Researcher: The target is sulfide:quinone oxidoreductase from Gammaproteobacteria, possibly just one domain of it: MKLRSLSPALLVAGQLLPADLPALASLGVASVVCNRPDNEQPDQPDHLTMQSACAQAGMRFAYLPVVAGTISQDDVQQFCEMLEQLPAPVVAYCRTGTRSTSLWALAQVRTLGLTTDQVLSIAAGAGYDLSSLAPRLIRDAPSSPE

The starting design is an 88-residue minibinder: SKEQEKKVEELFKLIDEAKDEKSLLEAMEFFKENKDIIFKGDGQALLILIAKFFQQKGRKLGISKEAKRKIRRDLNQIWADIVKKEQQ

Backbone model:
């Protein structure tokens, strides 16, 4: 289990297992978000299994499945709302953590929290190369006068 | 340092004593004004703790969406500054 911090309130990870959840709770994680659609691989725990295991460990759980390359504005909006409502720290996961990191980056740019360059740099420092997302991040960022 | 410890203690006191949205946002402004003193050295773990206190207090006080967003944006900017500094 590798956790990577993107902000003071958000970490990302690749696929978690139910057995990982007591350890997350012991580290002080309060909430888990699953960004991986069910049935991507046969050995994958489904989100209902993860929800039950989170509840047993005393953590909140939310399900926001996204497919790489198809993250909608509604997905980004829902992710923003989840982060506002869920107690921190939050761990968001998908298969590798890349989709969860992409959601975070799109949310930051949309809300004027960080610039495109800042989110790419933070993601790279956490081990996530978002360069293929950069054109979308630039389009979604506010325009500068020139 | 003793100055750092004093500023950190005052910050946590301001958060704990905040009674409304205005006083919690004032605690955030105190933090922004003193961040260079507070973060002498490795600051990621301390910022995670500070962020937890802001969020917990904001939830208890029922602060507006706008105030939650401002606090989160300010914390994220401070995080970006710390990460950039530590990468050098």

How does it sit?

Modeller: Its third helix lies over the target's loops at P8 and P87–A88. Its fourth touches the target's S5–S7 strand and the helices bearing E84, Q108, L112 and Q118. All structures and outcomes here are computed predictions, with nothing measured in a lab.

Researcher: Binder A51, in helix 3, rests on target P8. What does A51Y do?

Modeller: The mutant ranks about level, so the start remains the working design. Tyrosine keeps P8 and reaches target A9 and A88, apparently finding room but no advantage.

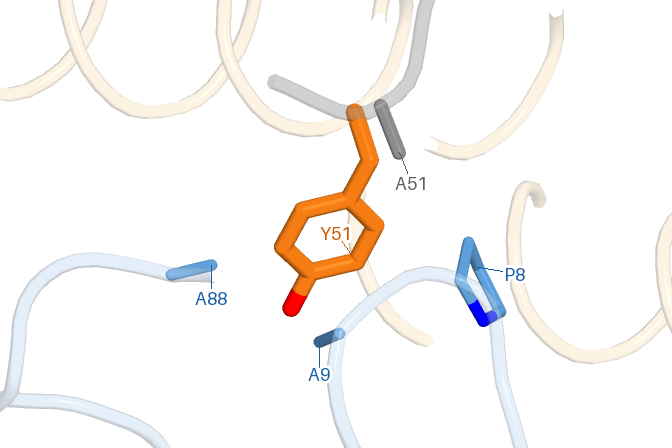
A51Y beside target P8, A9 and A88, with the old side chain gray, the new one orange and target residues blue. Dashes in these pictures mark polar contacts in a single prediction; the text follows the consensus of the predictions, so the two can differ.

Researcher: And L75F, in helix 4, where leucine only grazes target P8?

Modeller: It ranks far lower, and the binder cannot be placed reliably. The ring may be too bulky for this spot.

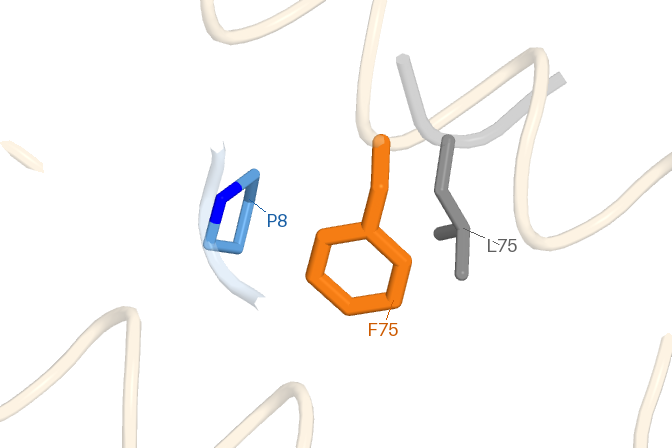
L75F beside target P8.

Researcher: On the same helix, R69 brushes target E84. What about R69E?

Modeller: That ranks lower. The new glutamate holds no lasting contact, and its negative charge may be repelled by E84.

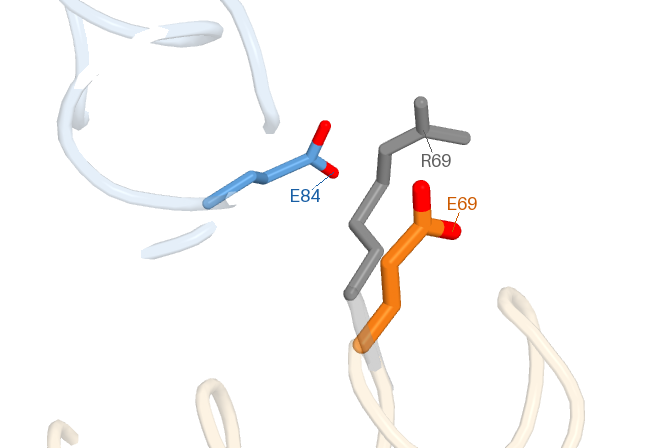
R69E beside target E84.

Researcher: I48, in helix 3, lies against target P8. How does I48S fare?

Modeller: Lower than the working design. Serine hydrogen-bonds to the P8 backbone, but that probably fails to repay the lost nonpolar packing against proline.

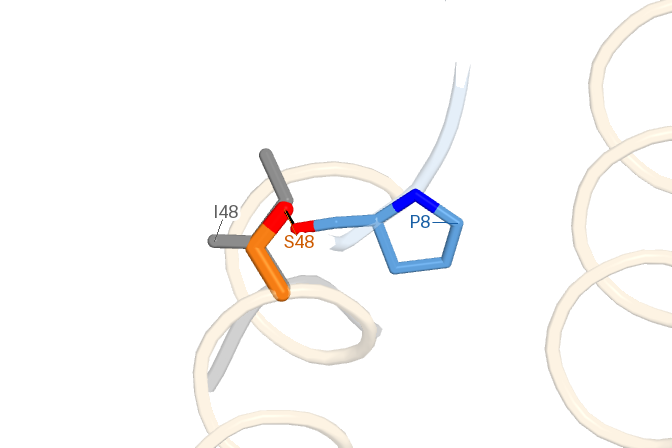
I48S beside target P8.

Researcher: W79, in helix 4, covers target S5 through P8 and hydrogen-bonds to the L6 backbone. What happens with W79S?

Modeller: This mutant ranks far lower and has no dependable placement. Serine presumably cannot replace the broad ring lying along the strand.

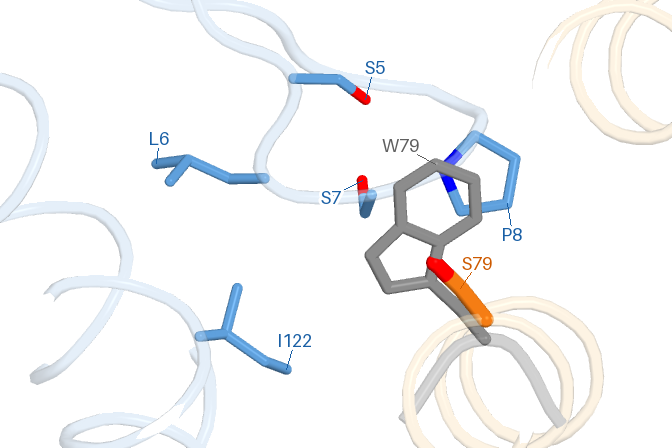
W79S with target S5 through P8 and I122.

Researcher: Nearby, binder N76 hydrogen-bonds to target Q108. What about N76Y?

Modeller: It ranks far lower, leaving the arrangement of the complex uncertain. A large ring may not fit where the compact amide sits.

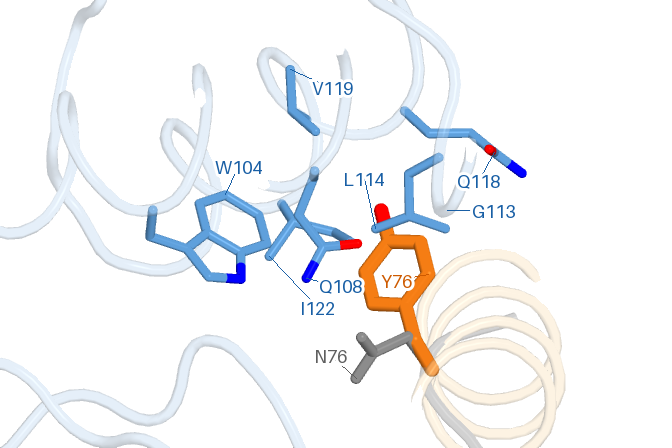
N76Y laid onto the working design's pose, near target Q108, L114 and Q118.

Researcher: L47F/R59M/R72Y spans both contact helices. L47 touches target P8, R59 touches target P87, and R72 forms a salt bridge with target E84. The result?

Modeller: Together the swaps rank far lower. No trustworthy pose emerges, and the blame cannot be assigned to any one of them.

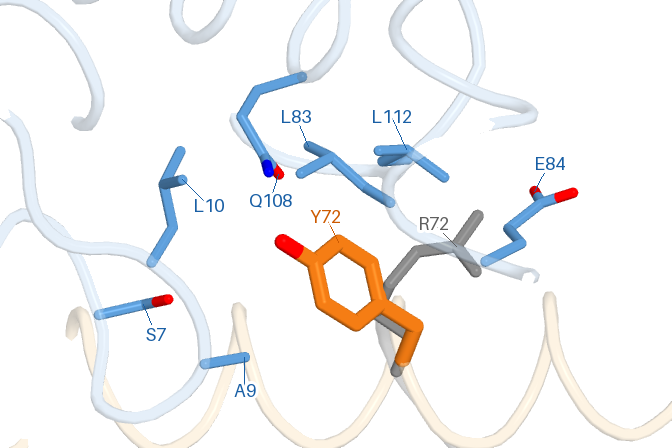
R72Y near target L83, E84 and L112.

Researcher: And I48V/R72K/Q77M? I48 meets target P8, R72 pairs with target E84, and Q77, in helix 4, skims target G113, L114 and Q118.

Modeller: This combination ranks far lower. Methionine settles against G113 and L114, but valine hardly reaches P8 and lysine only brushes target L83 and E84. The lost packing and salt bridge may outweigh the gain.

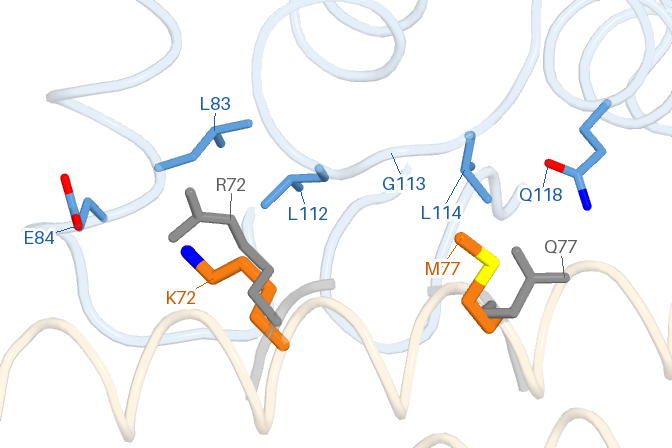
Q77M and R72K near target L83, E84, G113 and L114.

Researcher: What if W79I replaces the tryptophan covering target S5 through P8?

Modeller: The mutant ranks far lower, with no credible pose. Hydrophobicity alone seems insufficient, since isoleucine lacks both the flat face and the hydrogen-bond donor of tryptophan's ring.

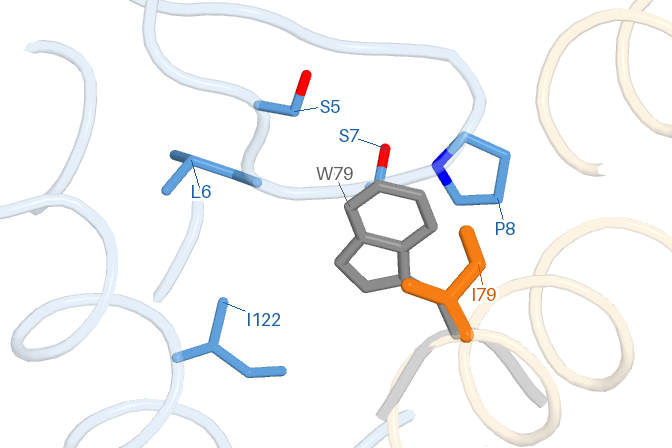
W79I laid onto the working design's pose, with target S5 through P8 and I122.

Researcher: How about R69P, at the arginine that grazes target E84?

Modeller: It ranks lower. Proline keeps no steady contact and may disturb helix 4. Since glutamate also costs here, losing the arginine itself may matter.

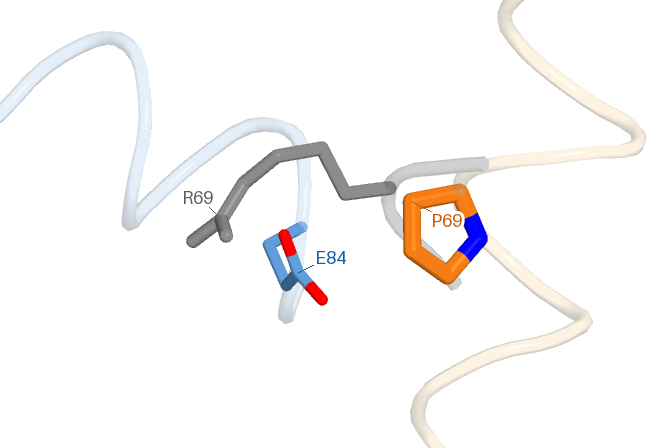
R69P beside target E84.

Researcher: L75T puts a smaller residue where leucine skims target P8. What follows?

Modeller: A lower ranking. Threonine still skims P8, and binder R72 gains a hydrogen bond to the target's L83 backbone, so the contacts don't explain the drop.

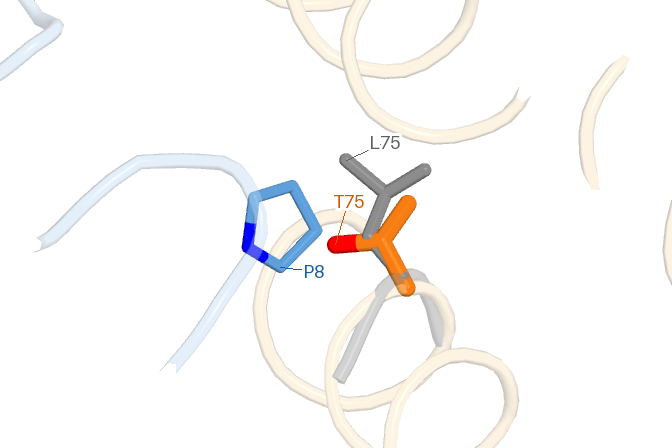
L75T beside target P8.

Researcher: What about I37M/Q44R/R72M? I37, in helix 2, and Q44, in helix 3, have no stable target contact, while R72 has its salt bridge to target E84.

Modeller: This mutant ranks far higher and becomes the working design, carrying all three swaps forward. M37 stays off the target, R44 brushes target S5, and M72 nestles against target L83, E84 and L112. Binder R69 now meets target T111, while N76 hydrogen-bonds to the target's L112 backbone and touches L114. Flexible, nonpolar methionine plausibly suits the leucines around it, though no swap is tested alone.

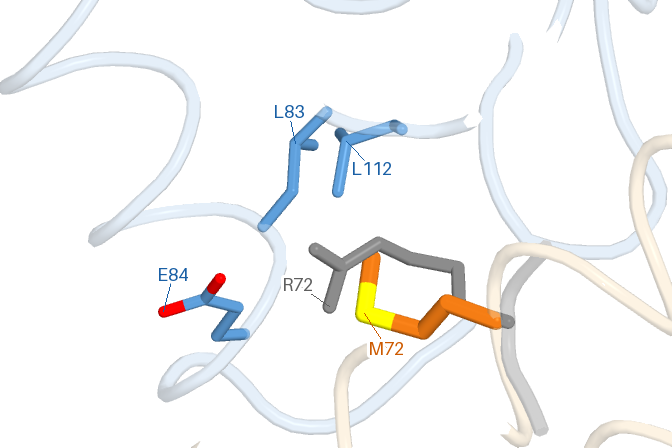
R72M with target L83, E84 and L112.

Researcher: Binder N76 now bonds to target Q108 and the L112 backbone, and touches L114. What does N76L do?

Modeller: It ranks far lower. Leucine contacts target S7, Q108 and L114 without those bonds. Binder W79 gains target I122, but Q55 loses its hold on target L86 through A88. Asparagine's polar tip may help position the whole binder.

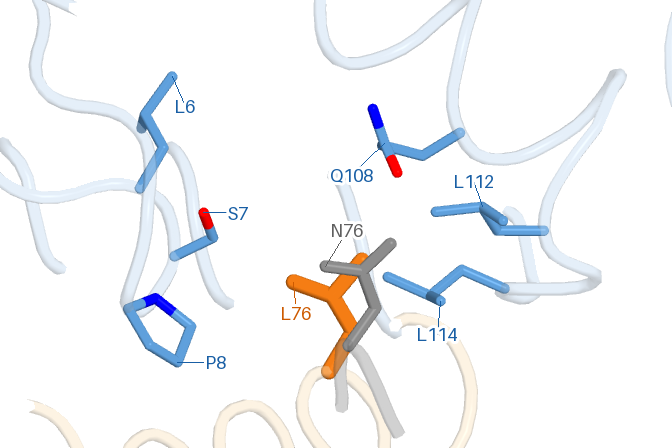
N76L near target S7, Q108, L112 and L114.

Researcher: And I48M, at the isoleucine resting on target P8?

Modeller: That ranks higher, and the swap joins the working design. Methionine keeps P8 and extends to target L11. Given the drop with serine, nonpolar reach appears useful here.

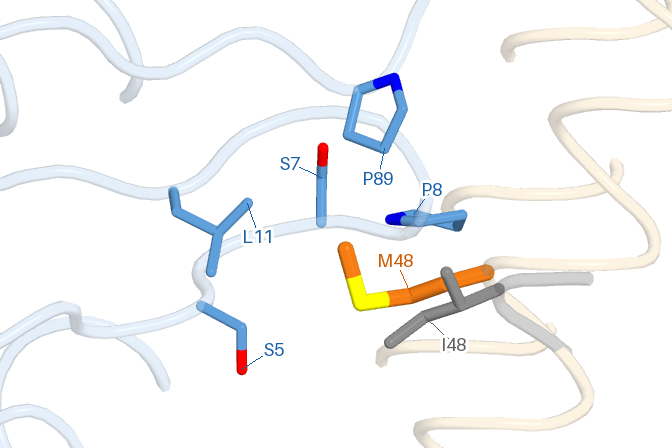
I48M near target P8, L11 and P89.

Researcher: W79D puts a charge where tryptophan covers target S5 through P8 and bonds to the L6 backbone. How does it rank?

Modeller: Far lower. Aspartate retains only P8, although binder M48 picks up target P89. Losing coverage of the strand is the likely cause.

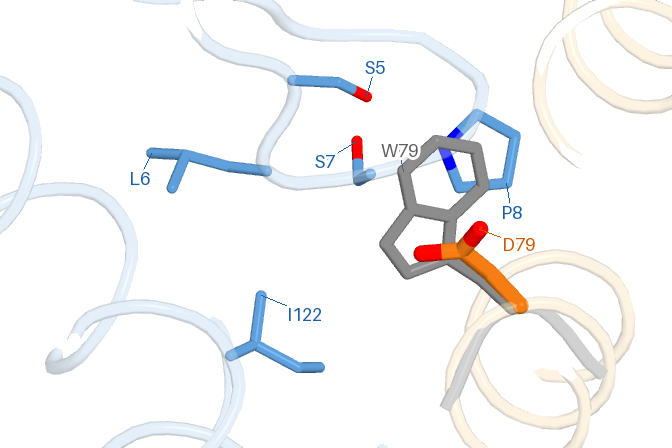
W79D with target S5 through P8 and I122.

Researcher: Consider A51I/R59A/L75R. A51 sits on target P8, L75 grazes it, and R59 now hydrogen-bonds to the target's Q85 backbone.

Modeller: The mutant ranks lower. I51 meets target A9, R75 just reaches it, and A59 has no lasting contact. Binder M48 trades target L11 for A88 and P89, and binder K65 gains a salt bridge to target E81. Meanwhile, binder Q55 and W79 lose packing against target A88 and S5, respectively. This suggests a shifted fit, which cannot be pinned on one swap.

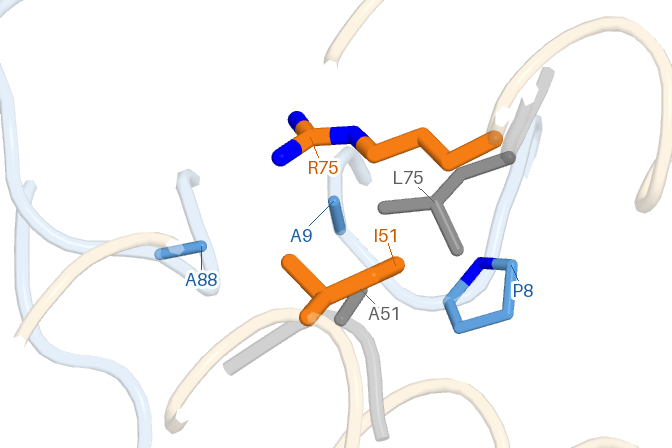
A51I and L75R with target P8, A9 and A88.

Researcher: And Q55R/R59K/N76S? Q55, in helix 3, bonds to the target's L86 and A88 backbone and lies against P87 and A88. R59 bonds to the target's Q85 backbone, and N76 to its L112 backbone while touching L114.

Modeller: These rank far lower together. R55 bonds to the target's P8 backbone instead and still touches A88, K59 has no stable contact, and S76 keeps only L114. Binder W79 gains target I122, but M48 leaves target P8 and L11, and R69 leaves target T111. The original backbone bonds may jointly keep both helices seated.

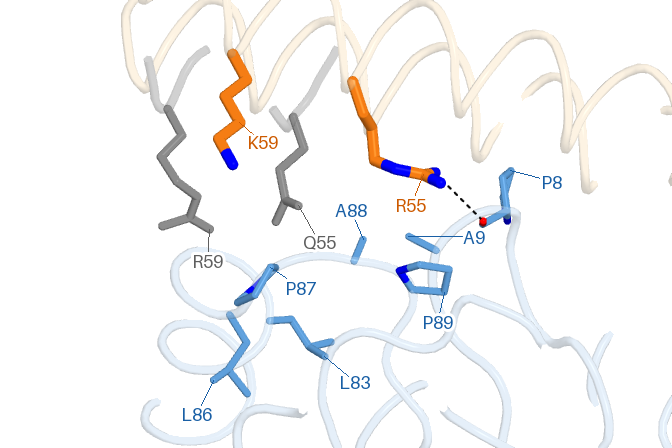
Q55R and R59K near target P8, L86, P87 and A88.

Researcher: Which design comes out best overall?

Modeller: The one carrying I37M/Q44R/I48M/R72M, which ranks far higher than the start and has a confidently predicted interface: SKEQEKKVEELFKLIDEAKDEKSLLEAMEFFKENKDMIFKGDGRALLMLIAKFFQQKGRKLGISKEAKRKIMRDLNQIWADIVKKEQQ

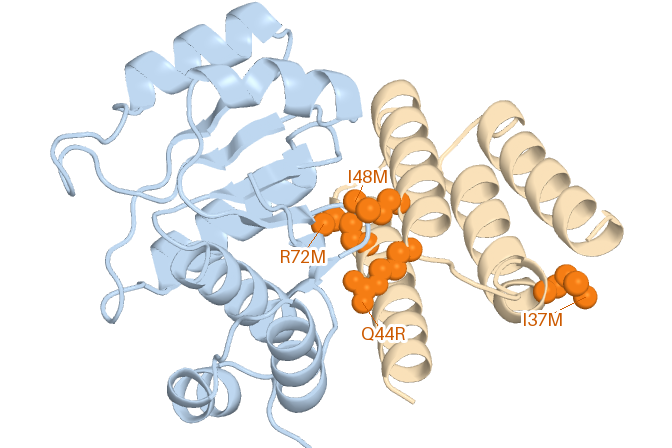
The final complex, with the target pale blue, the binder pale orange and the side chains of I37M/Q44R/I48M/R72M as orange spheres.

Researcher: So what does this target want from a binder?

Modeller: The predictions favor nonpolar cover around target P8, supplied by binder L47, A51 and M48, with the methionine long enough to reach target L11. They strongly favor tryptophan at 79, lying along the target's strand and bonding to its backbone, and asparagine at 76, bonding to the target's L112 backbone.

The best-ranked design also uses Q55 and R59 to hydrogen-bond to the target backbone between Q85 and A88, M72 against target L83 and L112, and R44 bonded to target S5, although evidence for these comes only from combined swaps. Arginine is favored at 69, where it ends up in a salt bridge with target E84.

The predictions disfavor smaller residues at 79, tyrosine or leucine at 76, serine at 48, and glutamate or proline at 69. They also favor leaving leucine at 75, even though it scarcely meets the target.